Side-chain swaps in a minibinder against an SgcJ/EcaC family oxidoreductase

The target is an SgcJ/EcaC family oxidoreductase from a Xanthomonadales bacterium, possibly just one domain of it.

Target sequence: MRVPLKALALALALGCPIMTWAASAGSFDDTLKQHLQAISERDLESLLATVGDDLNLIFPNGQLVQGKENFRNIHTEWFADTQWRMEISEVSRSVGADMATVLLKYELRDVPEPGQGNPRSAFLVLVFAKSDDGWRLIHDQNTRITPPSN

Starting binder, 81 residues: MSEADLDFFQALSVVRSAGYAEAARAIKRGLIWGELTLEEARALFREHYGDADPEEIQRAAPETVADLADVETLRRILEQP

This is the structural model for those sequences.
Amino acid sequence: MRVPLKALALALALGCPIMTWAASAGSFDDTLKQHLQAISERDLESLLATVGDDLNLIFPNGQLVQGKENFRNIHTEWFADTQWRMEISEVSRSVGADMATVLLKYELRDVPEPGQGNPRSAFLVLVFAKSDDGWRLIHDQNTRITPPSN
Amino acid sequence: MSEADLDFFQALSVVRSAGYAEAARAIKRGLIWGELTLEEARALFREHYGDADPEEIQRAAPETVADLADVETLRRILEQP
């Protein structure tokens, strides 16, 4: 017995539960967009809504910091500094059923004027795990990109 | 000049030109990005802040709380073993 494609299309046109299900469940892509937009907007509570309780944060110098409370404290301080600007882009992603990784690259400058300030670049690896409540960040790793010598 | 030497001289220049509150952020950034060693950061912190009393400064200039929090946070980091 063939399920007619028109019946599936009609269900989608009538606000199909499959479509509503996908929208209400929240995708990894939506969670990643919220996370990055929260950084751009310095929106601490929106950022923290995407973060797991037991995450790792690794700074460009290799220092490890653990836990959502430490993550909150670091970003509270960082978001209070209104001078920095971050330009960030996605390099690649790998999305499974229960885990997702994204490789990003960013440039951070200490002053708001375009092209000014001391530029710092890093690769950023974010790892999200899916829970009943949605996707949550469990690993945040920054790797400094040094310019080639002379 | 090595890349490490260049990093240090650039970080040093930024910290020494920074205002009182901004220097703590500059030193912290230098540490986080591996541009300053802990010993270099301690020396720069001492140069800019010495024995300043953060609580007394905060009472006198409450509008600078974020900047004083930066100084106190950095002092705590630098005084850990």
């Amino acid at each position: 017995m063939r399920v007619p494609l028109k019946a599936l299309a009609l269900a989608l046109a009538l606000g199909c539960p499959i479509m509503t299900w996908a929208a209400s469940a929240g995708s990894f892509d939506d969670t990643l967009k919220q996370h990055l937009q929260a950084i751009s907007e310095r929106d601490l509570e929106s950022l923290l809504a995407t973060v797991g309780d037991d995450l790792n944060l690794i700074f460009p110098n290799g220092q490890l910091v653990q836990g959502k409370e430490n993550f909150r404290n670091i970003h509270t301080e960082w978001f209070a500094d209104t001078q920095w600007r971050m330009e960030i882009s996605e390099v690649s992603r790998s999305v499974g059923a229960d885990m997702a990784t994204v490789l990003l690259k960013y440039e951070l400058r200490d002053v708001p004027e375009p092209g000014q300030g001391n530029p710092r670049s890093a690769f950023l690896v974010l790892v999200f795990a899916k829970s009943d409540d949605g996707w949550r960040l469990i690993h945040d790793q920054n790797t400094r990109i040094t310019p080639p010598s002379n | 000049m090595s890349e490490a030497d260049l990093d240090f001289f650039q970080a040093l220049s930024v910290v020494r030109s920074a205002g009182y509150a901004e220097a703590a952020r500059a030193i912290k950034r230098g540490l986080i990005w591996g541009e300053l060693t802990l010993e270099e950061a301690r020396a720069l912190f001492r140069e800019h802040y010495g024995d300043a009393d953060p609580e007394e400064i905060q009472r006198a200039a409450p509008e600078t709380v974020a900047d004083l929090a930066d100084v106190e946070t950095l002092r705590r980091i630098l005084e850990q073993p």

Every structure and outcome here reflects how a prediction model sees the interface, and none is a laboratory measurement.

The first mutant, L6F/S13M/R16A, is far superior to the starting binder by the score. All three swaps lie in helix 1, at positions that had no steady hold on the target. F6 now rests on target V65 and N70, M13 lies against target I74 and E77, and A16 only grazes E77. The binder's unchanged F9 also settles onto target F59 and I74, and its M1 reaches target Q63. Helix 1 appears to have engaged a largely hydrophobic patch, though no single swap can take the credit. This mutant becomes the parent sequence.

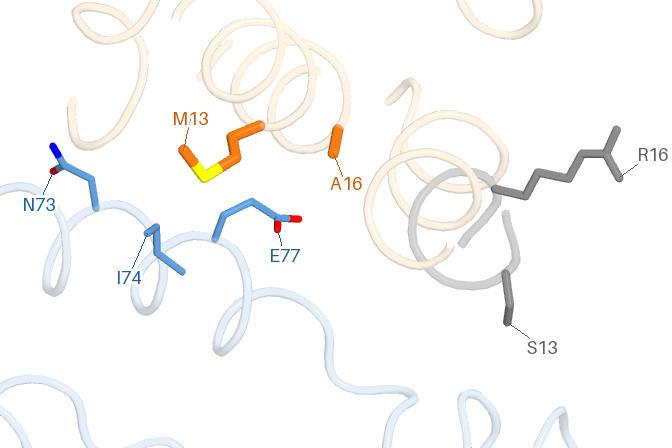
S13M and R16A near target N73, I74 and E77, with the old binder laid onto the new pose, old side chains gray, new ones orange and target residues blue. Each close-up shows one of several predicted models, with close polar atoms joined by dashes; the text goes by what most predictions agree on, which may be fewer bonds.

F9D is expected to be a much weaker binder than the parent. The phenylalanine lay against target F59 and I74, whereas aspartate makes no lasting contact, and the binder's F6 loses its contacts too. A short, charged side chain is costly to bury against nonpolar groups, and F9 probably helps seat the surrounding helix. The parent stays.

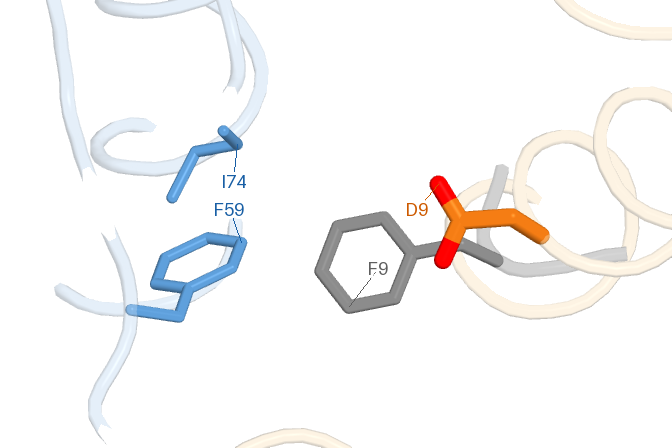
F9D with target F59 and I74.

For F9M/R29G/E35D the predicted effect is negative. Methionine, although hydrophobic, does not keep the contacts of F9. In helix 2, R29 formed salt bridges with target D81 and D110, which glycine cannot do. In the following loop, D35 preserves the salt bridge to target R120 and adds one to R144. The losses seem to outweigh that gain, and the swaps are dropped.

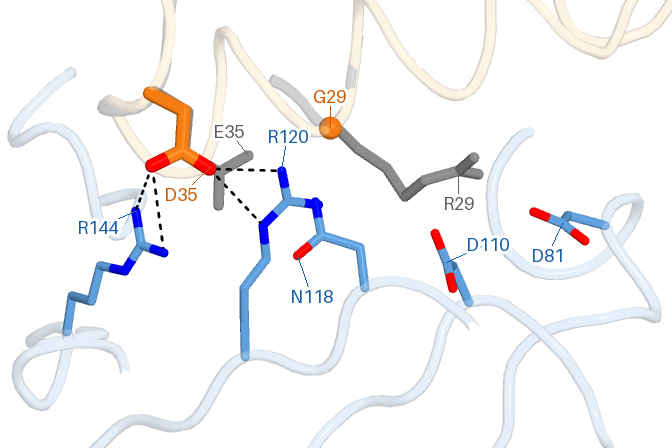
E35D and R29G with target D81, D110, R120 and R144.

E3K/F6K/W33I is far inferior by the score. The model cannot place this mutant with confidence, so only the old contacts are informative. E3 had no steady partner, F6 covered target V65 and N70, and W33, in helix 2, nestled among target P60, Y106, R120, S121, A122 and R144. Removing both aromatic side chains plausibly costs the binder two footholds. The parent is kept.

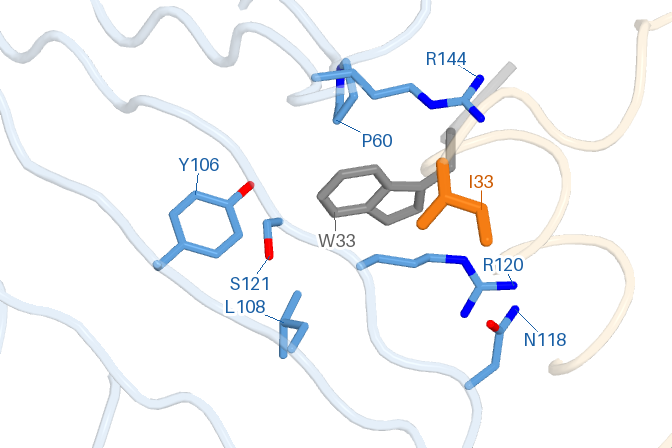
W33I laid onto the parent's pose, with target P60, Y106, R120 and R144.

A much weaker binder is also expected from F9Q/M13T/W33Y. Q9 merely brushes target Q63, and T13 keeps target E77 but loses I74. Y33 stays in the tryptophan's site, hydrogen bonding to target Y106 and touching L108, yet no longer packs against S121, A122 or R144. The new hydrogen bond apparently cannot repay the packing lost across both helices, and nothing is carried forward.

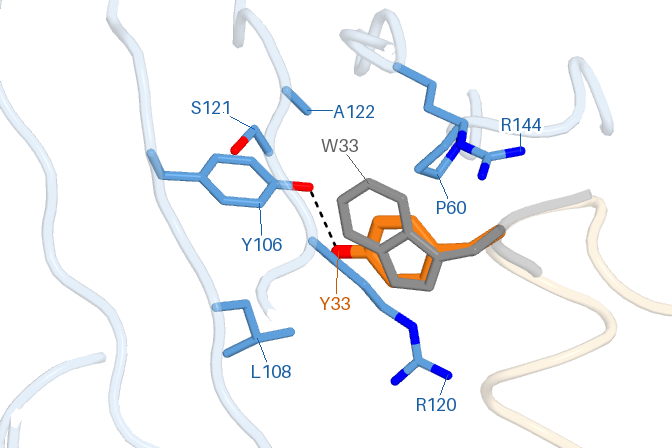
W33Y with target P60, Y106, L108, S121, A122 and R144.

Y49L has a positive predicted effect. Neither tyrosine nor leucine at this helix 3 position makes steady contact with the target, so the interface offers no explanation. An effect on the binder's own fold is possible. L49 joins the parent sequence.

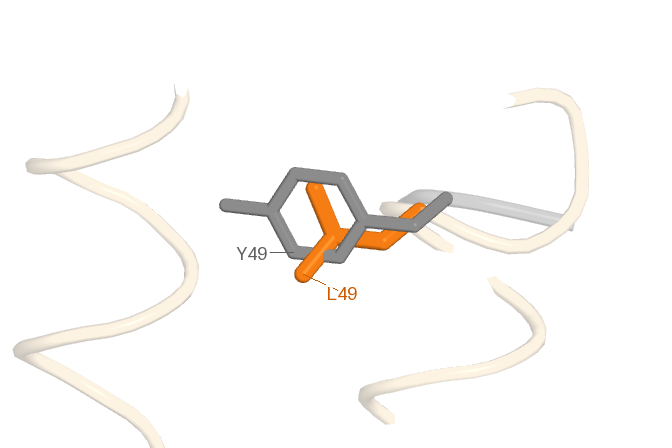
Y49L, with no target residue close enough to draw.

By the score, K28S is inferior to the new parent. From helix 2, the lysine formed a salt bridge with target E77, while serine is short, uncharged and without a steady partner. This single swap suggests that the charge pair is useful, and K28 stays.

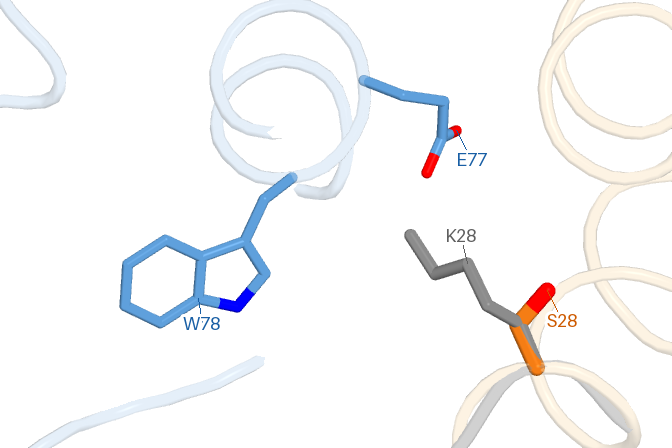
K28S with target E77 and W78.

The predicted effect of R29A is strongly negative. In this parent, arginine pairs with target D81 and lies against D110, while alanine only skims target R120. The swap removes a positive charge from beside R120, but any relief from repulsion seems small next to losing the acidic partners. R29 is retained.

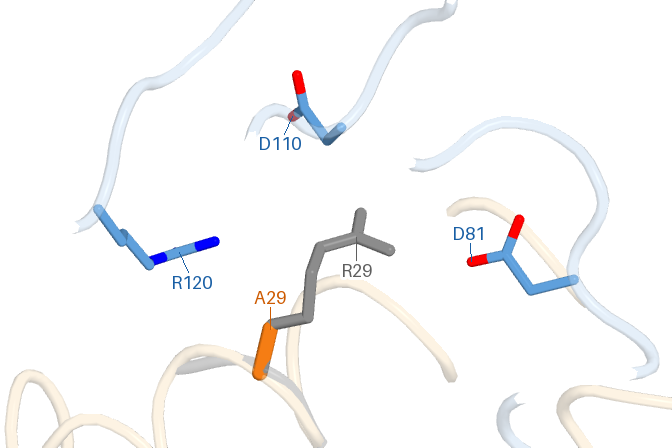
R29A with target D81, D110 and R120.

M13D scores about the same as the parent. Aspartate gives up target I74 and stays against E77, placing two negative charges close together. Meanwhile the binder's M1 gains a backbone hydrogen bond to target L64, and its A16 closes in on E77. These gains may compensate, or methionine may contribute less than its contacts suggest. The parent keeps M13.

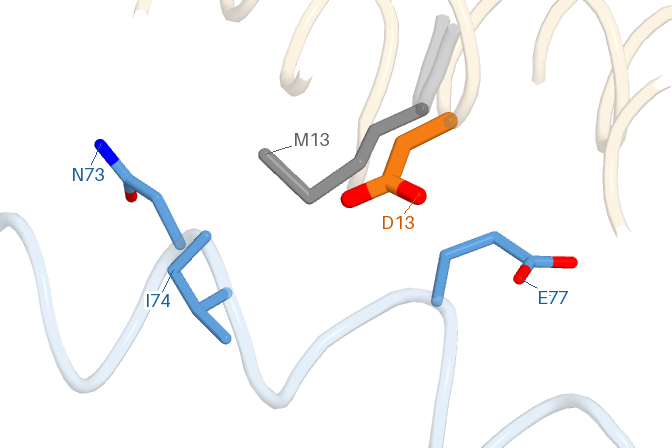
M13D with target N73, I74 and E77.

K28A/T64E/L68N is expected to bind more weakly. Alanine loses the salt bridge to target E77. In a binder loop, E64 loses threonine's light touch on target T76, and N68 replaces leucine's packing against target N73 with a hydrogen bond. The binder's I32 also slips off target P60. Given K28S, the missing lysine could explain the decline, leaving the loop swaps hard to judge. None is adopted.

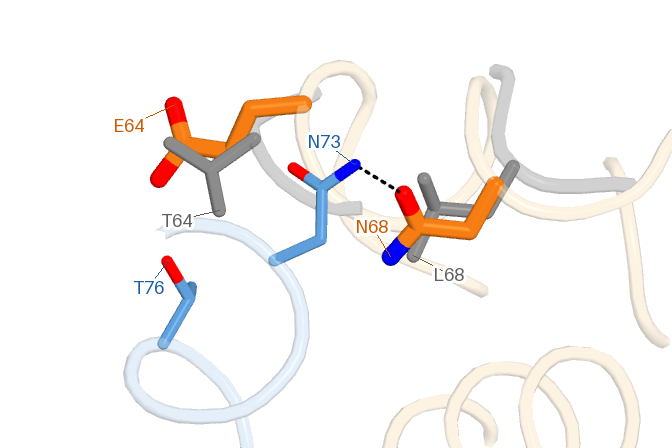
L68N and T64E with target N73 and T76.

With F9L/K28L/R29M, the predicted effect is large and negative. Leucine at 9 fails to hold target F59 and I74, and the binder's F6 again comes loose. L28 touches target E77 but cannot pair with its charge, and M29 loses target D81 and D110, only brushing L108 and R120. Hydrophobic bulk seems a poor substitute for either a ring or a charge, and the parent stands.

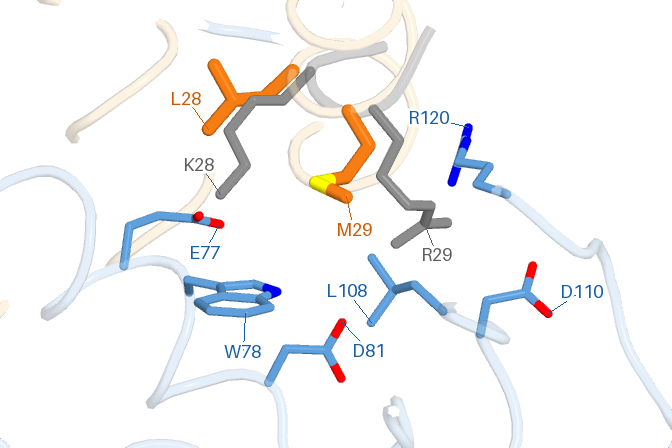
R29M and K28L with target E77, D81, L108, D110 and R120.

W33F is far inferior by the score. Phenylalanine keeps target P60, Y106 and R120 and reaches L108, but loses S121, A122 and R144, including the backbone hydrogen bond to R144. The binder's R25 also lets go of target E77 and D81. Position 33 is changed alone here, and the result suggests that the site needs tryptophan's larger double ring, in keeping with the tyrosine and isoleucine mutants. W33 remains.

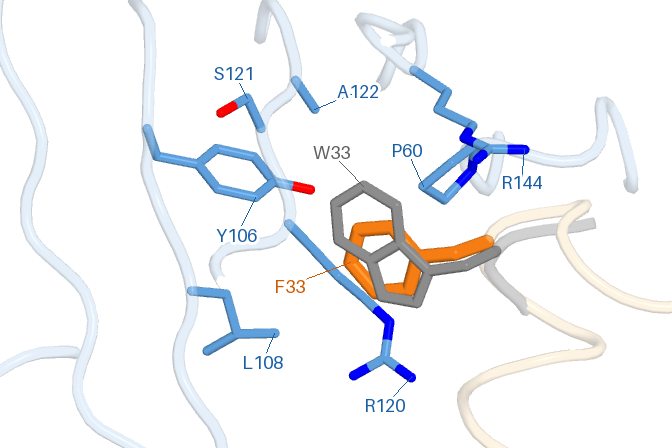
W33F with target P60, Y106, R120, S121, A122 and R144.

M13G/T64E/R75L is predicted to be a much weaker binder. G13 loses target I74 and hardly reaches E77, E64 leans on target T76, and position 75, in helix 5, has no steady contact before or after. The binder's R25 loses its salt bridge to E77. Since M13D gave up I74 at no clear cost, that loss is an unlikely sole cause. Glycine may destabilize helix 1, but the other swaps could also contribute. All are set aside.

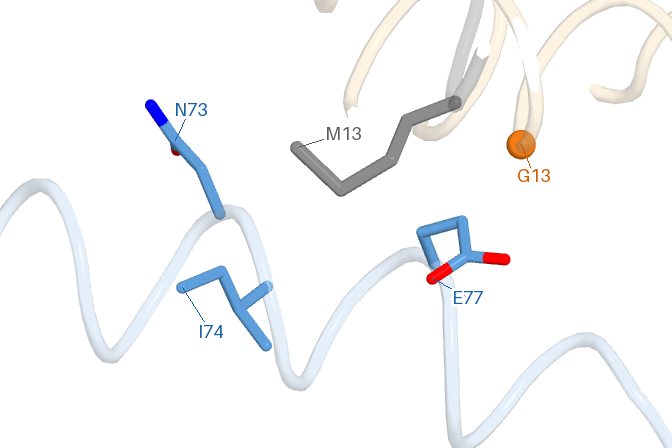
M13G with target N73, I74 and E77.

The score places A16M/E35Q/T64Q far below the parent. M16 gains contact with target E77, and Q64 grazes target T76 as threonine did. The clearest loss is at 35, where neutral glutamine cannot keep the salt bridge to target R120. That points to a need for negative charge, although the swap is not isolated. The parent is unchanged.

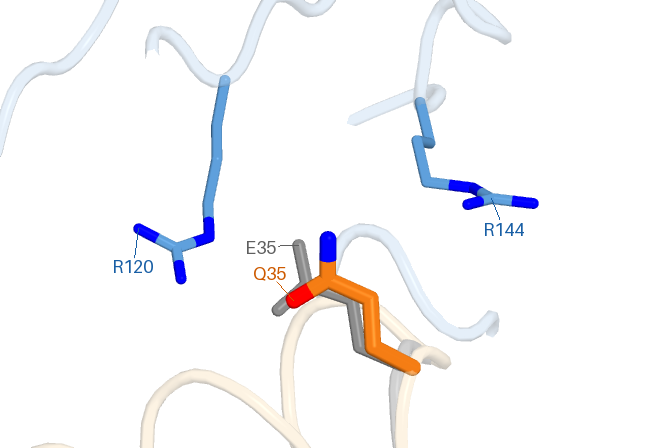
E35Q with target R120 and R144.

L38P is expected to be a stronger binder. This helix 3 position has no steady target contact with either side chain, though far away the binder's M1 gains a backbone hydrogen bond to target Q63. Proline can suit the start of a helix and may steady this one, but the local contacts do not account for the gain. The swap enters the parent sequence.

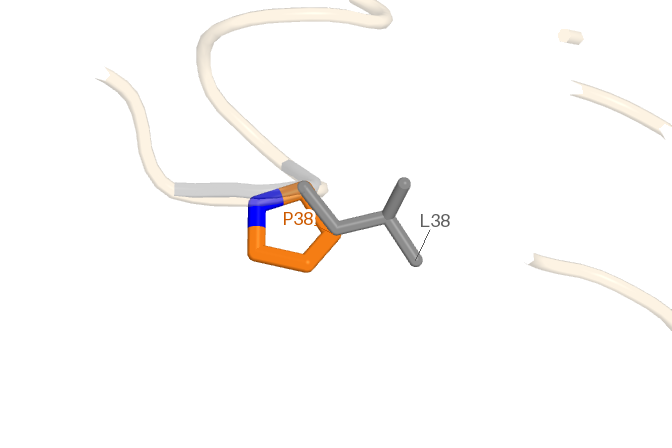
L38P, with no target residue near enough to show.

A16E/I32F/E35W has a strongly negative predicted effect. The binder shifts, and W35, having given up the salt bridge to target R120, takes over the site of W33, which now touches target L108. I32 had packed against target F59 and P60 and shared a backbone hydrogen bond with N61, whereas F32 lies against target E77 instead. E16 has no steady partner, and the binder's M1 and F6 lose contacts. Filling the tryptophan site is apparently not enough when the surrounding fit is disturbed, and the swaps are discarded.

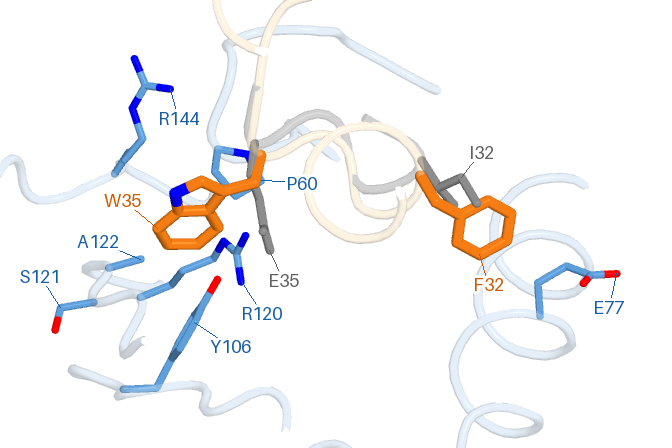
E35W and I32F with target P60, E77, Y106, R120 and R144, the old binder laid onto the new pose.

The best design overall carries L6F/S13M/R16A/L38P/Y49L. It is far superior to the start by the score, and its interface is predicted with confidence.

Final binder: MSEADFDFFQALMVVASAGYAEAARAIKRGLIWGELTPEEARALFREHLGDADPEEIQRAAPETVADLADVETLRRILEQP

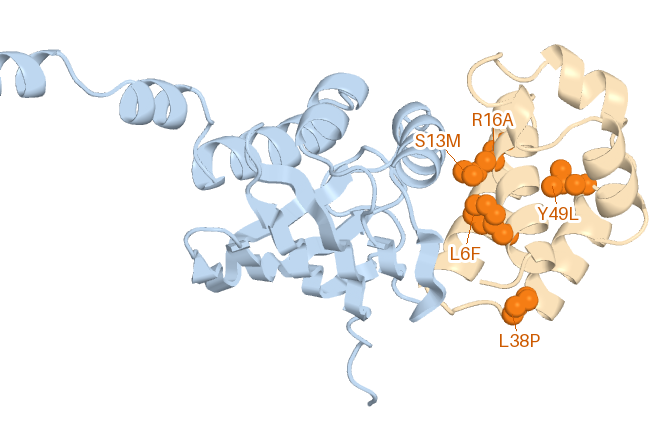
The final complex, with the target pale blue, the binder pale orange and side chains that differ from the start as orange spheres.

The predictions favor a binder with two aromatic anchors. One is tryptophan at 33, among target P60, Y106, R120 to A122 and R144. The other is phenylalanine at 9, against target F59 and I74, accompanied by F6 on target V65 and N70. Between the anchors, the binder's I32 packs against target F59 and P60, and its L31 and I32 backbones hydrogen bond to target N61.

Around these, the predictions favor complementary charges: lysine at 28 for target E77, arginine at 29 for target D81 and D110 and, less certainly, an acid at 35 for target R120. The binder's R25 also pairs with E77. Position 13 accepts methionine or aspartate, while P38 and L49 help without steady target contact. The changes to avoid are a smaller ring at 33, nonaromatic side chains at 9, neutral ones at 28 or 29 and, tentatively, glycine at 13 or added bulk at 32 and 35 together.